Q: An arginine juts from a strand at this site on Doc, the death on curing toxin of Methylovulum miyakonense. What does a nanobody make of it and its surroundings?

The target sequence is: MVNKIYLAQIYFTDLSAYKIRPILVIKELDNDCICLQLTSQYRDNRIKLTNDDLIDGILKTDSLIIVPKNFTLHKTVLKRYIGEIKREKAVDIYKNFCKEIGCNK

The starting nanobody is: QVQLQESGGGLVQPGGSLRLSCAASGSISSFLALGWYRQAPGKQREQVATIFRNGRLYYADSVKGRFTISRDNAKNTVYLQMNSLKPEDTAVYYCNAFLSYSRDLDDDSWGQGTQVTVSS

Here is the predicted structure of the unmutated complex.
């Protein structure tokens, strides 16, 4: 699941509706995974992601990855596999994530 | 709105083969992804095989090397060749045509499903 992009169903707190969110899995746990959100909304400190960054699958449009904001999601809400990022892009994302949370080295 | 009709399901012995077909009522060339999902009794529906608009392929680990997805745009048809079938492949198989997504919902179409039963 790591370095793969899925569409996730994320329910509102009142459980009345859900939103579809493209997410990148950065760590697999037993029944959960740690994920980063993709967005189409530009801001300066977001990491660009395009179809050229994929080894597999397809993005509807150019996207940005939000760091260091992350989610722990149950695997069952990951409804559709849509792609996998290239090794070099994953390294770039992980370096930026670690920078933002204050990792040593 | 595209309508999807599956065919080719049935009863087969372990080790056997089946070919599923999914006929679409219109053009399938513009969809982001076309594929097959399956749902076994008591389990969640799972993505089995996908062919993306750019020609890339996805297979679930449980079917890699045994299943092959293909499409014929002239006939608006998607195929799933299933070889070396196992009892755990028993499920209802659904064709899916995925046009796009937004943050509110997926824009896709589903077939009615076709039963595949692998039993000795």
């Amino acid at each position: 699941m790591v370095n793969k992009i899925y569409l996730a169903q994320i329910y509102f707190t009142d459980l009345s509706a859900y939103k579809i969110r493209p997410i990148l899995v950065i760590k697999e746990l037993d029944n959960d995974c740690i994920c980063l959100q993709l967005t189409s909304q530009y801001r300066d400190n977001r990491i660009k992601l395009t179809n050229d960054d994929l080894i597999d699958g397809i993005l509807k449009t150019d996207s940005l990855i939000i760091v260091p904001k992350n989610f722990t999601l149950h695997k069952t809400v990951l409804k559709r596999y849509i792609g996998e990022i290239k090794r070099e892009k994953a390294v770039d994302i992980y370096k930026n994530f670690c920078k933002e949370i204050g990792c040593n080295k | 709105q595209v309508q999807l009709q599956e065919s080719g399901g049935g009863l087969v012995q372990p080790g056997g083969s089946l070919r599923l077909s999914c006929a679409a009522s219109g053009s399938i060339s513009s969809f982001l992804a076309l594929g097959w999902y399956r749902q076994a009794p008591g389990k969640q529906r799972e993505q089995v095989a996908t062919i993306f608009r750019n020609g890339r392929l996805y297979y679930a680990d449980s079917v890699k090397g045994r299943f092959t997805i293909s499409r014929d745009n002239a006939k608006n048809t998607v195929y799933l060749q299933m070889n070396s079938l196992k009892p755990e492949d028993t499920a209802v198989y659904y064709c899916n045509a995925f046009l796009s997504y937004s943050r509110d919902l997926d824009d896709d179409s589903w077939g009615q499903g076709t039963q595949v039963t692998v039993s000795s």

A: That is the target's Arg80, which takes hydrogen bonds from the binder's Tyr37 and Asn96 and a salt bridge from its Asp108. The binder's Phe52 and Tyr58 rest against target Tyr81, while its CDR1 and CDR2 meet the target loop from Asp56 to Lys60. All structures and outcomes here are computed, and none is measured.

Q: If the binder had histidine in place of Arg56, would binding suffer?

A: No, predicted binding improves, and this becomes the incumbent, the best design so far and the base for the next step. In CDR2, arginine hydrogen bonds to the backbone of target Leu54 and Gly57. Histidine keeps only the Gly57 bond and still lies against target Asp56 and Gly57. A compact ring may suit this loop, though the contacts don't explain the gain.

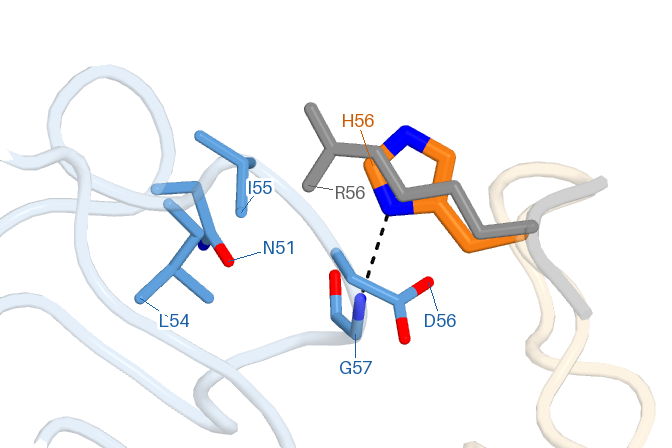
Histidine (orange) in place of Arg56 (gray), with target residues in blue, including Leu54, Asp56 and Gly57. Each close-up shows one of several predicted models, with close polar atoms joined by dashes; the discussion ignores those that don't recur across predictions.

Q: Is complex formation favoured or disfavoured by tyrosine in place of Arg53?

A: Disfavoured in the prediction, so the incumbent stays. This CDR2 arginine only grazes target Ile58, whereas tyrosine settles against it. The added contact brings no benefit, and the cause of the loss is unclear.

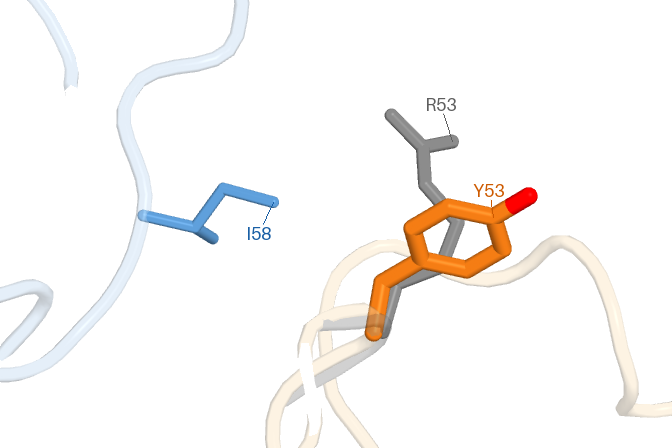
Tyrosine in place of Arg53, beside target Ile58.

Q: What's the likely effect of serine in place of Leu99, tyrosine in place of Ser100 and asparagine in place of Asp104?

A: Likely a loss in binding. Within CDR3, the new tyrosine leans on target Lys60, while the new serine and asparagine hardly reach the target. The binder's Tyr101 loses its hydrogen bonds with Lys60, which may be the cost, but no single replacement can be blamed.

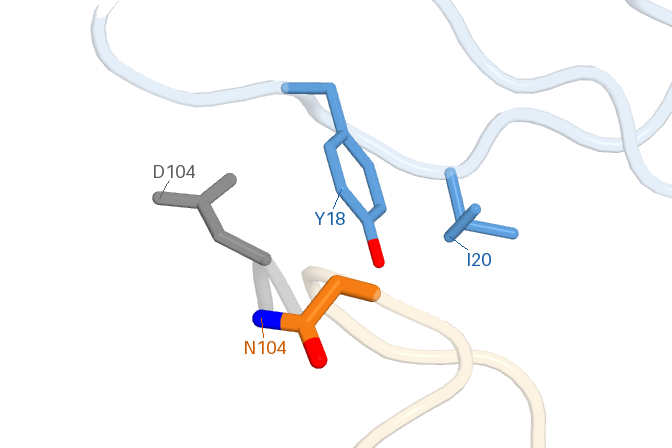
Asparagine in place of Asp104 near target Tyr18 and Ile20, with the old binder laid onto the new pose.

Q: Is tyrosine in place of Ser100, by itself, likely to hurt the interaction?

A: Yes, it is predicted to hurt. Tyrosine makes fuller contact with target Lys60 than serine does, but the binder's Tyr101 loses its bond to that residue's backbone. The binder's Arg103 also ends up near target Arg21, a like charge. In this setting, the ring seems to unsettle its neighbours.

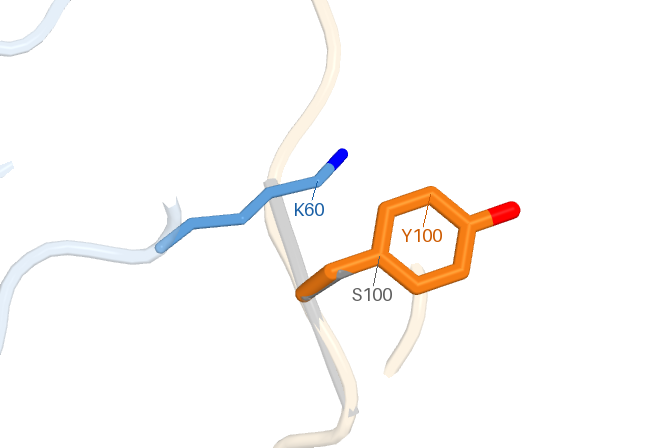
Tyrosine in place of Ser100, beside target Lys60.

Q: With isoleucine in place of Leu32, aspartate in place of Asn96 and glutamine in place of Tyr101, would binding suffer?

A: Yes, modelled binding suffers. Isoleucine keeps leucine's contacts with target Ile58 and Lys60, and aspartate turns a hydrogen bond with target Arg80 into a salt bridge. Glutamine, however, finds no lasting partner, where tyrosine touches target Leu7, Lys60 and Ile82. Losing that ring is a plausible cause, though this step doesn't isolate it.

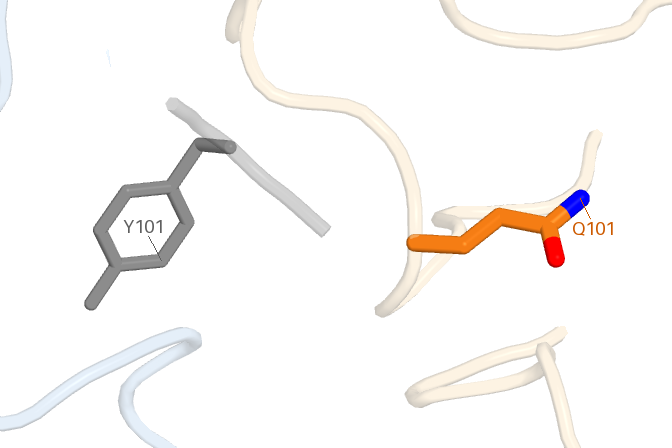
Glutamine in place of Tyr101, with the old binder laid onto the new pose and no target residue close enough to draw.

Q: Is complex formation favoured or disfavoured by asparagine in place of Asp104, glutamate in place of Leu105 and serine in place of Asp108?

A: Favoured, by prediction, and all three enter the incumbent. Binder positions 104 and 105 only skim the region around target Ile20, before and after. Serine gives up the salt bridge to target Arg80, though the binder's Asp106 still supplies one. The contacts offer no clear reason for the gain.

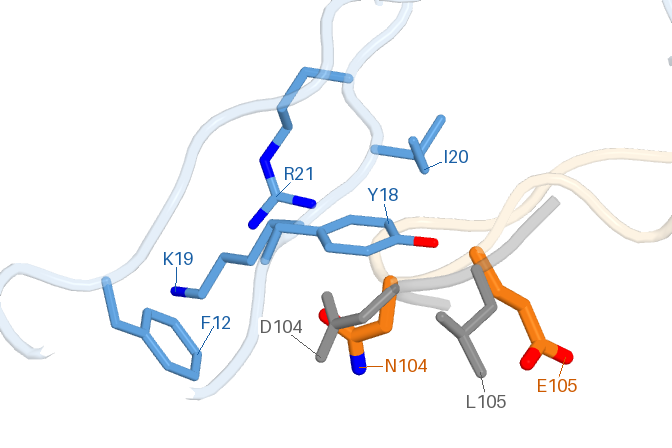
Asparagine in place of Asp104 and glutamate in place of Leu105, near target Tyr18, Lys19, Ile20 and Arg21.

Q: What's the likely effect of aspartate in place of Phe98?

A: Likely no real change, so the incumbent stands. Phenylalanine in CDR3 lies against target Leu7 and Arg80, and aspartate exchanges that for a salt bridge to Arg80. The binder's Asp106 loses its own bridge there, so gains and losses may cancel.

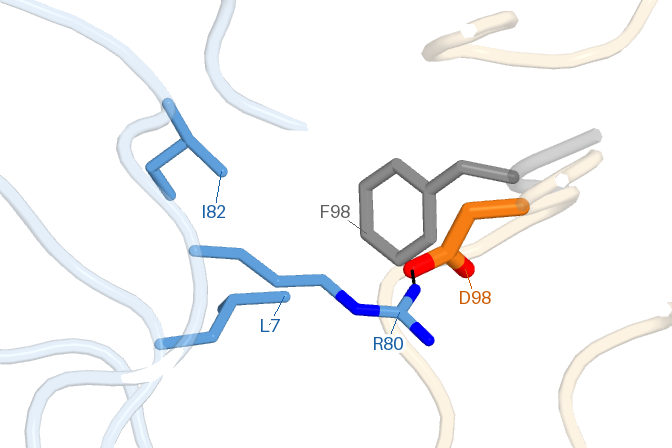
Aspartate in place of Phe98, with target Leu7, Arg80 and Ile82.

Q: Are valine in place of Phe52 and isoleucine in place of His56 likely to hurt the interaction?

A: Yes, the predicted loss is large, and the binder can't be placed reliably. In the incumbent, Phe52 spans target Gly57, Ile58, Tyr81 and Ile82, and His56 bonds to the Gly57 backbone. Valine has less reach and isoleucine's side chain can't hydrogen bond, so either might be responsible.

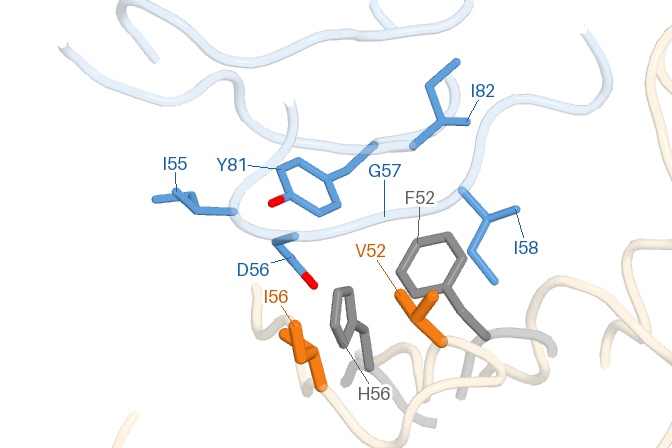
Valine in place of Phe52 and isoleucine in place of His56, with target Asp56, Gly57, Ile58 and Tyr81.

Q: If aspartate went back in place of Asn104, would binding suffer?

A: No, it is expected to hold steady, and asparagine stays. Where asparagine only brushes the target, aspartate meets target Lys19 and forms a salt bridge with Arg21. The cost of drawing charges out of water may offset that attraction.

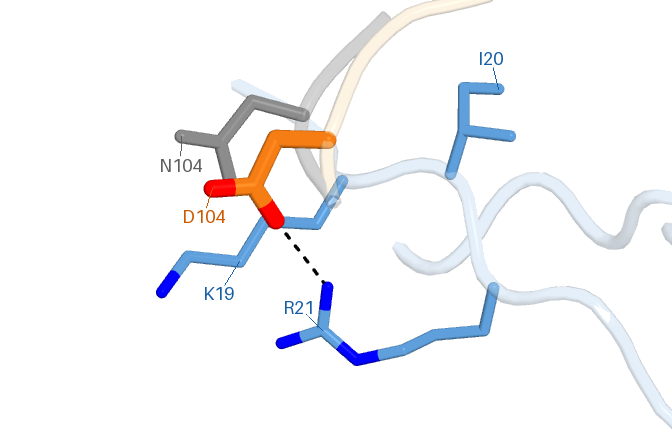
Aspartate in place of Asn104, with target Lys19, Ile20 and Arg21.

Q: Is complex formation favoured or disfavoured by leucine in place of Phe52 and glutamate in place of Asp106?

A: Strongly disfavoured in the model. Glutamate preserves the salt bridge to target Arg80. Leucine touches target Asp56 and Tyr81 but loses Gly57, Ile58 and Ile82, and the binder's Asn54 and His56 both lose their bonds to the Gly57 backbone. This suggests that phenylalanine seats CDR2, although glutamate may share the blame.

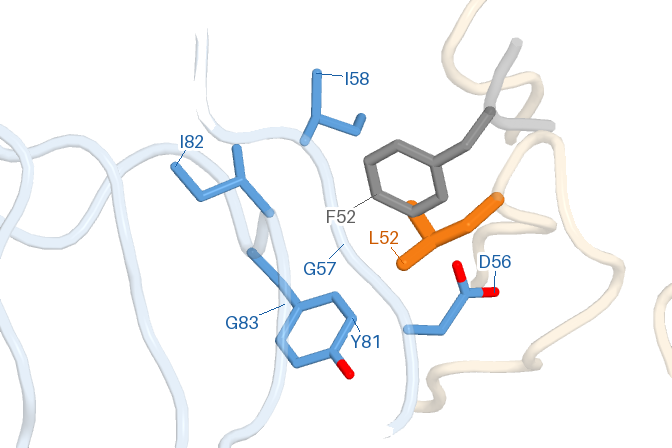
Leucine in place of Phe52, with target Asp56, Gly57, Ile58, Tyr81 and Ile82.

Q: What's the likely effect of combining aspartate in place of Phe98 with tyrosine in place of Ser100?

A: Likely a gain in binding, and both join the incumbent. Aspartate forms a salt bridge with target Arg80. Where serine meets only target Lys60, tyrosine nestles among Leu7, Ile58, Lys60 and Ile82, bonds to the Ile58 backbone, and uses its own backbone to bond with Arg80.

Neither replacement helps alone, so removing phenylalanine may free room by Leu7 for the tyrosine. That is an inference, since the lone tyrosine step also has different residues at binder positions 104, 105 and 108.

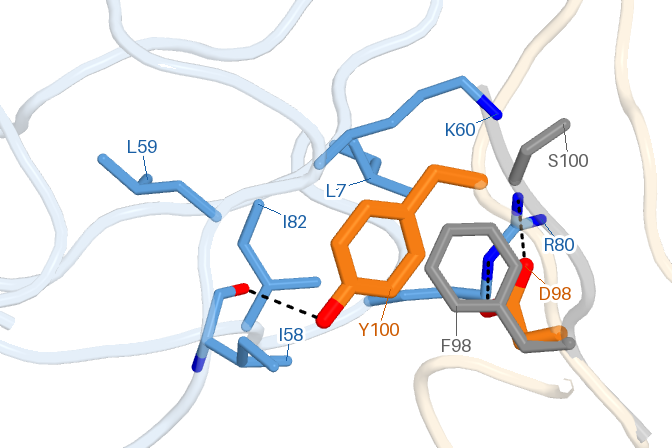
Aspartate in place of Phe98 and tyrosine in place of Ser100, with target Leu7, Ile58, Lys60, Arg80 and Ile82.

Q: Are tyrosine in place of Leu57 and aspartate in place of Asn104 likely to hurt the interaction?

A: No, the predicted interaction stays about the same, and neither is kept. Binder position 57 scarcely reaches target Asp56 either way. Aspartate keeps asparagine's backbone pairing with target Ile20 and adds salt bridges to Lys19 and Arg21, again without evident reward.

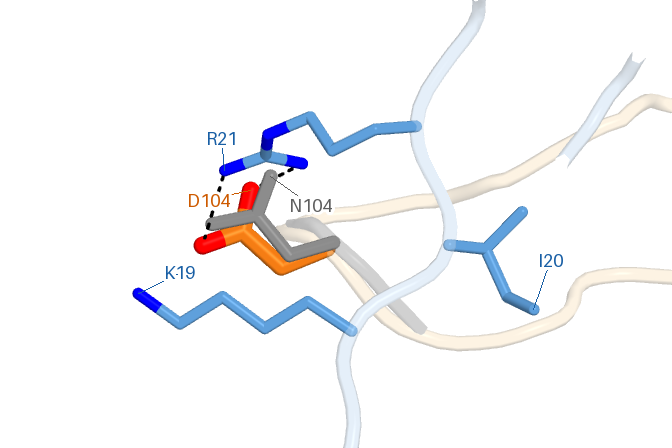
Aspartate in place of Asn104, alongside target Lys19, Ile20 and Arg21.

Q: With glutamine in place of Leu32 and tryptophan in place of Arg53, would binding suffer?

A: Yes, predicted binding suffers badly, with no trustworthy arrangement of the complex. Leucine in CDR1 rests on target Ile58 and Lys60, and arginine sits at the fringe of Ile58. A polar amide or a bulky ring could each disturb that patch.

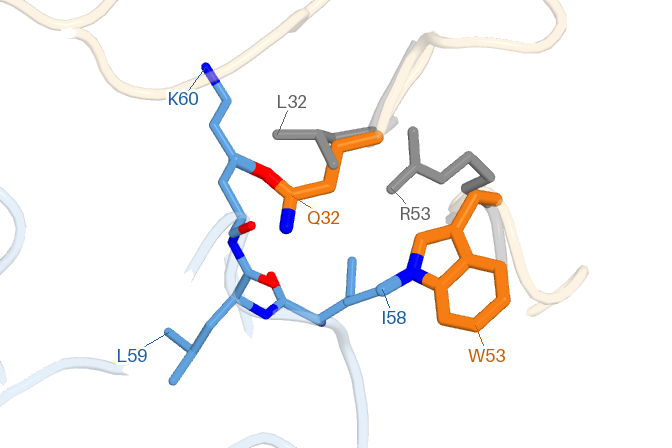
Glutamine in place of Leu32 and tryptophan in place of Arg53, with target Ile58, Leu59 and Lys60.

Q: Is complex formation favoured or disfavoured by arginine in place of His56, isoleucine in place of Tyr101 and aspartate in place of Asn104?

A: Heavily disfavoured, by prediction, and the new contacts are too uncertain to read. The arginine undoes an earlier gain, and the aspartate is neutral elsewhere. Suspicion also falls on losing the binder's Tyr101, whose ring covers target Leu7, Ile20, Pro22 and Lys60, a spread that isoleucine probably can't match.

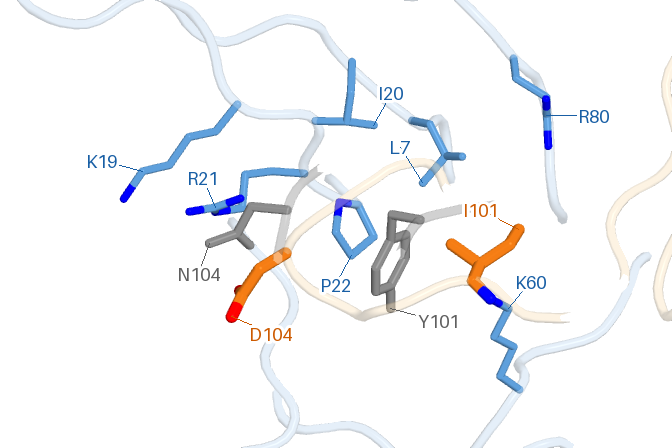
Isoleucine in place of Tyr101 and aspartate in place of Asn104, with target Leu7, Lys19 through Pro22, and Lys60.

Q: What's the likely effect of isoleucine in place of the binder's Tyr58?

A: Likely a large loss in binding, with no dependable model of the complex. This CDR2 tyrosine lies against target Tyr81. Since it is the only change, the ring-to-ring contact appears important, and a branched aliphatic side chain seems a poor substitute.

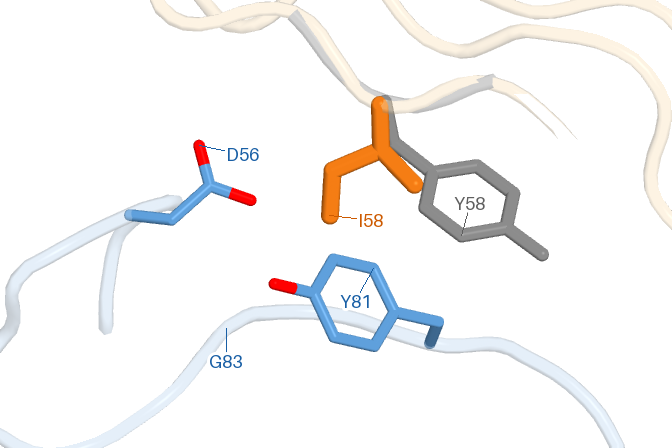
Isoleucine in place of Tyr58, laid onto the incumbent's pose, with target Asp56, Tyr81 and Gly83.

Q: Is phenylalanine in place of Leu99 likely to hurt the interaction?

A: No, it is expected to stay about the same, and leucine remains. Both residues hydrogen bond to target Lys60 through their own backbone, which probably explains why the swap matters little.

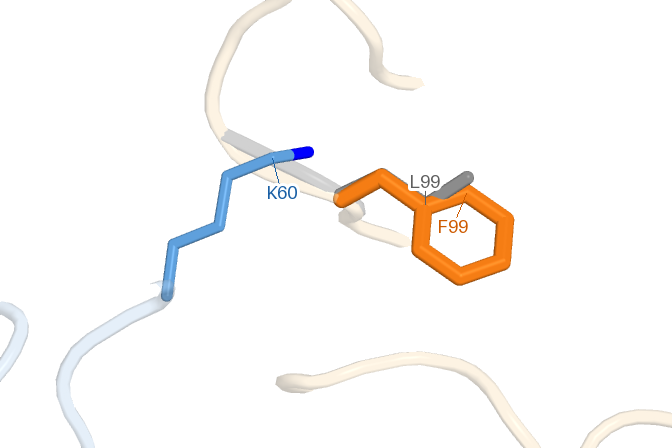
Phenylalanine in place of Leu99, beside target Lys60.

Q: If valine stood in place of Leu32, would binding suffer?

A: Yes, computed binding falls sharply. Leucine reaches target Ile58 and Lys60, but the shorter valine reaches only Ile58, and the binder's Tyr100 comes away from target Leu7. Hydrophobic character apparently isn't enough here without the length.

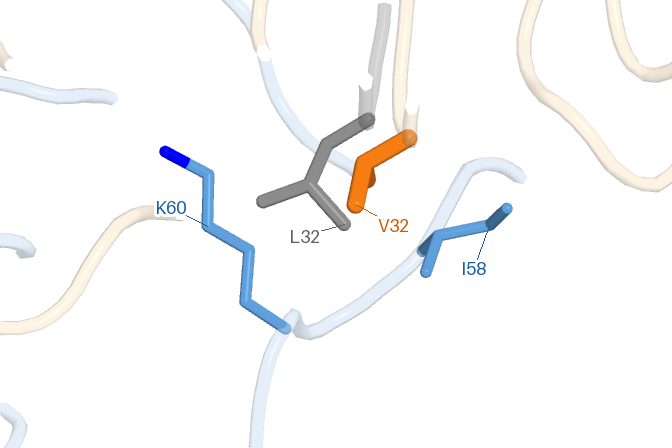
Valine in place of Leu32, with target Ile58 and Lys60.

Q: Is complex formation favoured or disfavoured by tyrosine in place of His56 and isoleucine in place of Tyr58?

A: Strongly disfavoured in the prediction, which leaves the binder's placement unresolved. The step removes both the histidine bonded to target Gly57 and the ring against target Tyr81. The isoleucine is very damaging alone, so this says little about tyrosine at binder position 56.

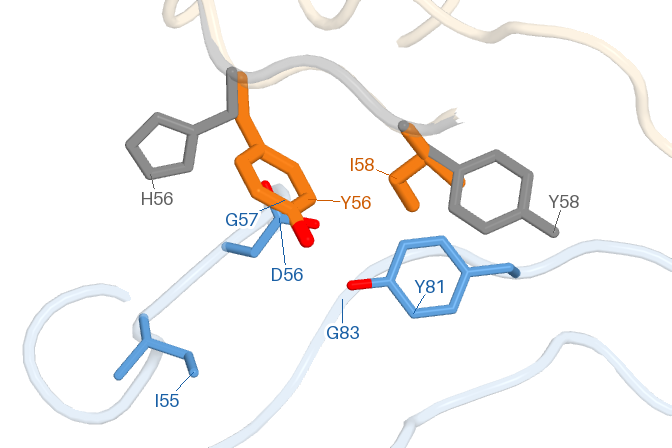
Tyrosine in place of His56 and isoleucine in place of Tyr58, laid onto the incumbent's pose, with target Asp56, Gly57 and Tyr81.

Q: What's the likely effect of tyrosine in place of Leu32 and histidine in place of Asp106?

A: Likely a large loss in binding, and no credible complex emerges. Tyrosine may crowd the spot that leucine fills by target Ile58 and Lys60, while histidine removes a negative charge paired with target Arg80. Their shares can't be separated.

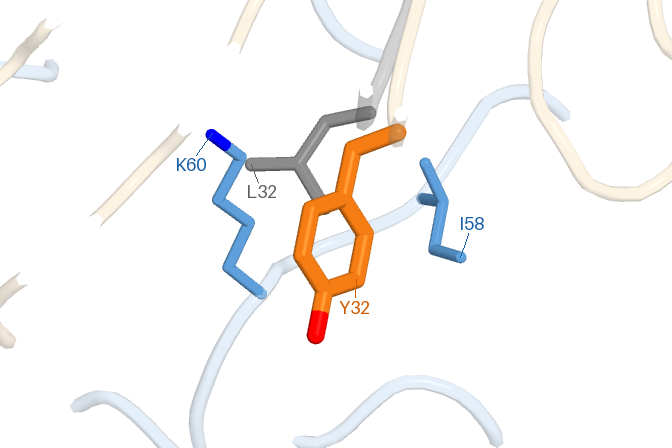
Tyrosine in place of Leu32, with target Ile58 and Lys60.

Q: Which design comes out best overall?

A: The incumbent carrying His56, Asp98, Tyr100, Asn104, Glu105 and Ser108. It is predicted to bind far better than the start, and its interface is modelled with confidence.

Its sequence is: QVQLQESGGGLVQPGGSLRLSCAASGSISSFLALGWYRQAPGKQREQVATIFRNGHLYYADSVKGRFTISRDNAKNTVYLQMNSLKPEDTAVYYCNADLYYSRNEDDSSWGQGTQVTVSS

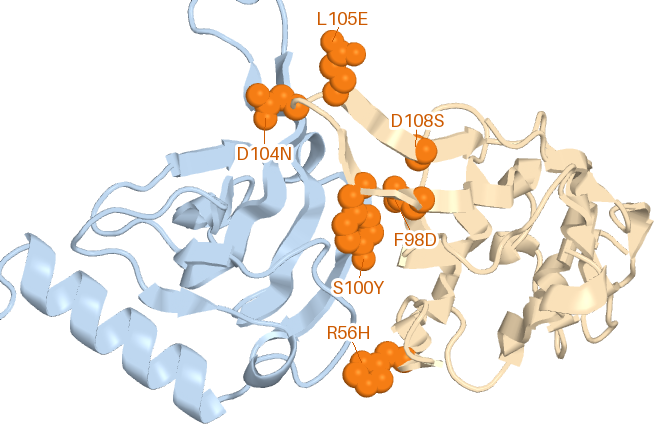
The whole final complex, with the target pale blue, the binder pale orange and the side chains that differ from the start as orange spheres.

Q: What does this target want from a binder?

A: The predictions favour aromatic cover for its hydrophobic surface: binder Phe52 and Tyr58 against target Tyr81, and binder Tyr100 and Tyr101 around target Leu7 and Lys60. Tyr100 helps only in company with Asp98, which joins the binder's Asp106 in pairing with target Arg80. Along the target loop, they favour leucine at binder position 32 to span Ile58 and Lys60, and histidine at binder position 56 to bond with the Gly57 backbone.

They argue against shortening the binder's Leu32 or removing the ring of its Tyr58, and, less directly, against losing the rings at 52 and 101. Aromatic bulk at binder position 53 also fares poorly, and extra salt bridges to target Lys19 and Arg21 bring no predicted gain. A new contact is best judged together with what its neighbours give up.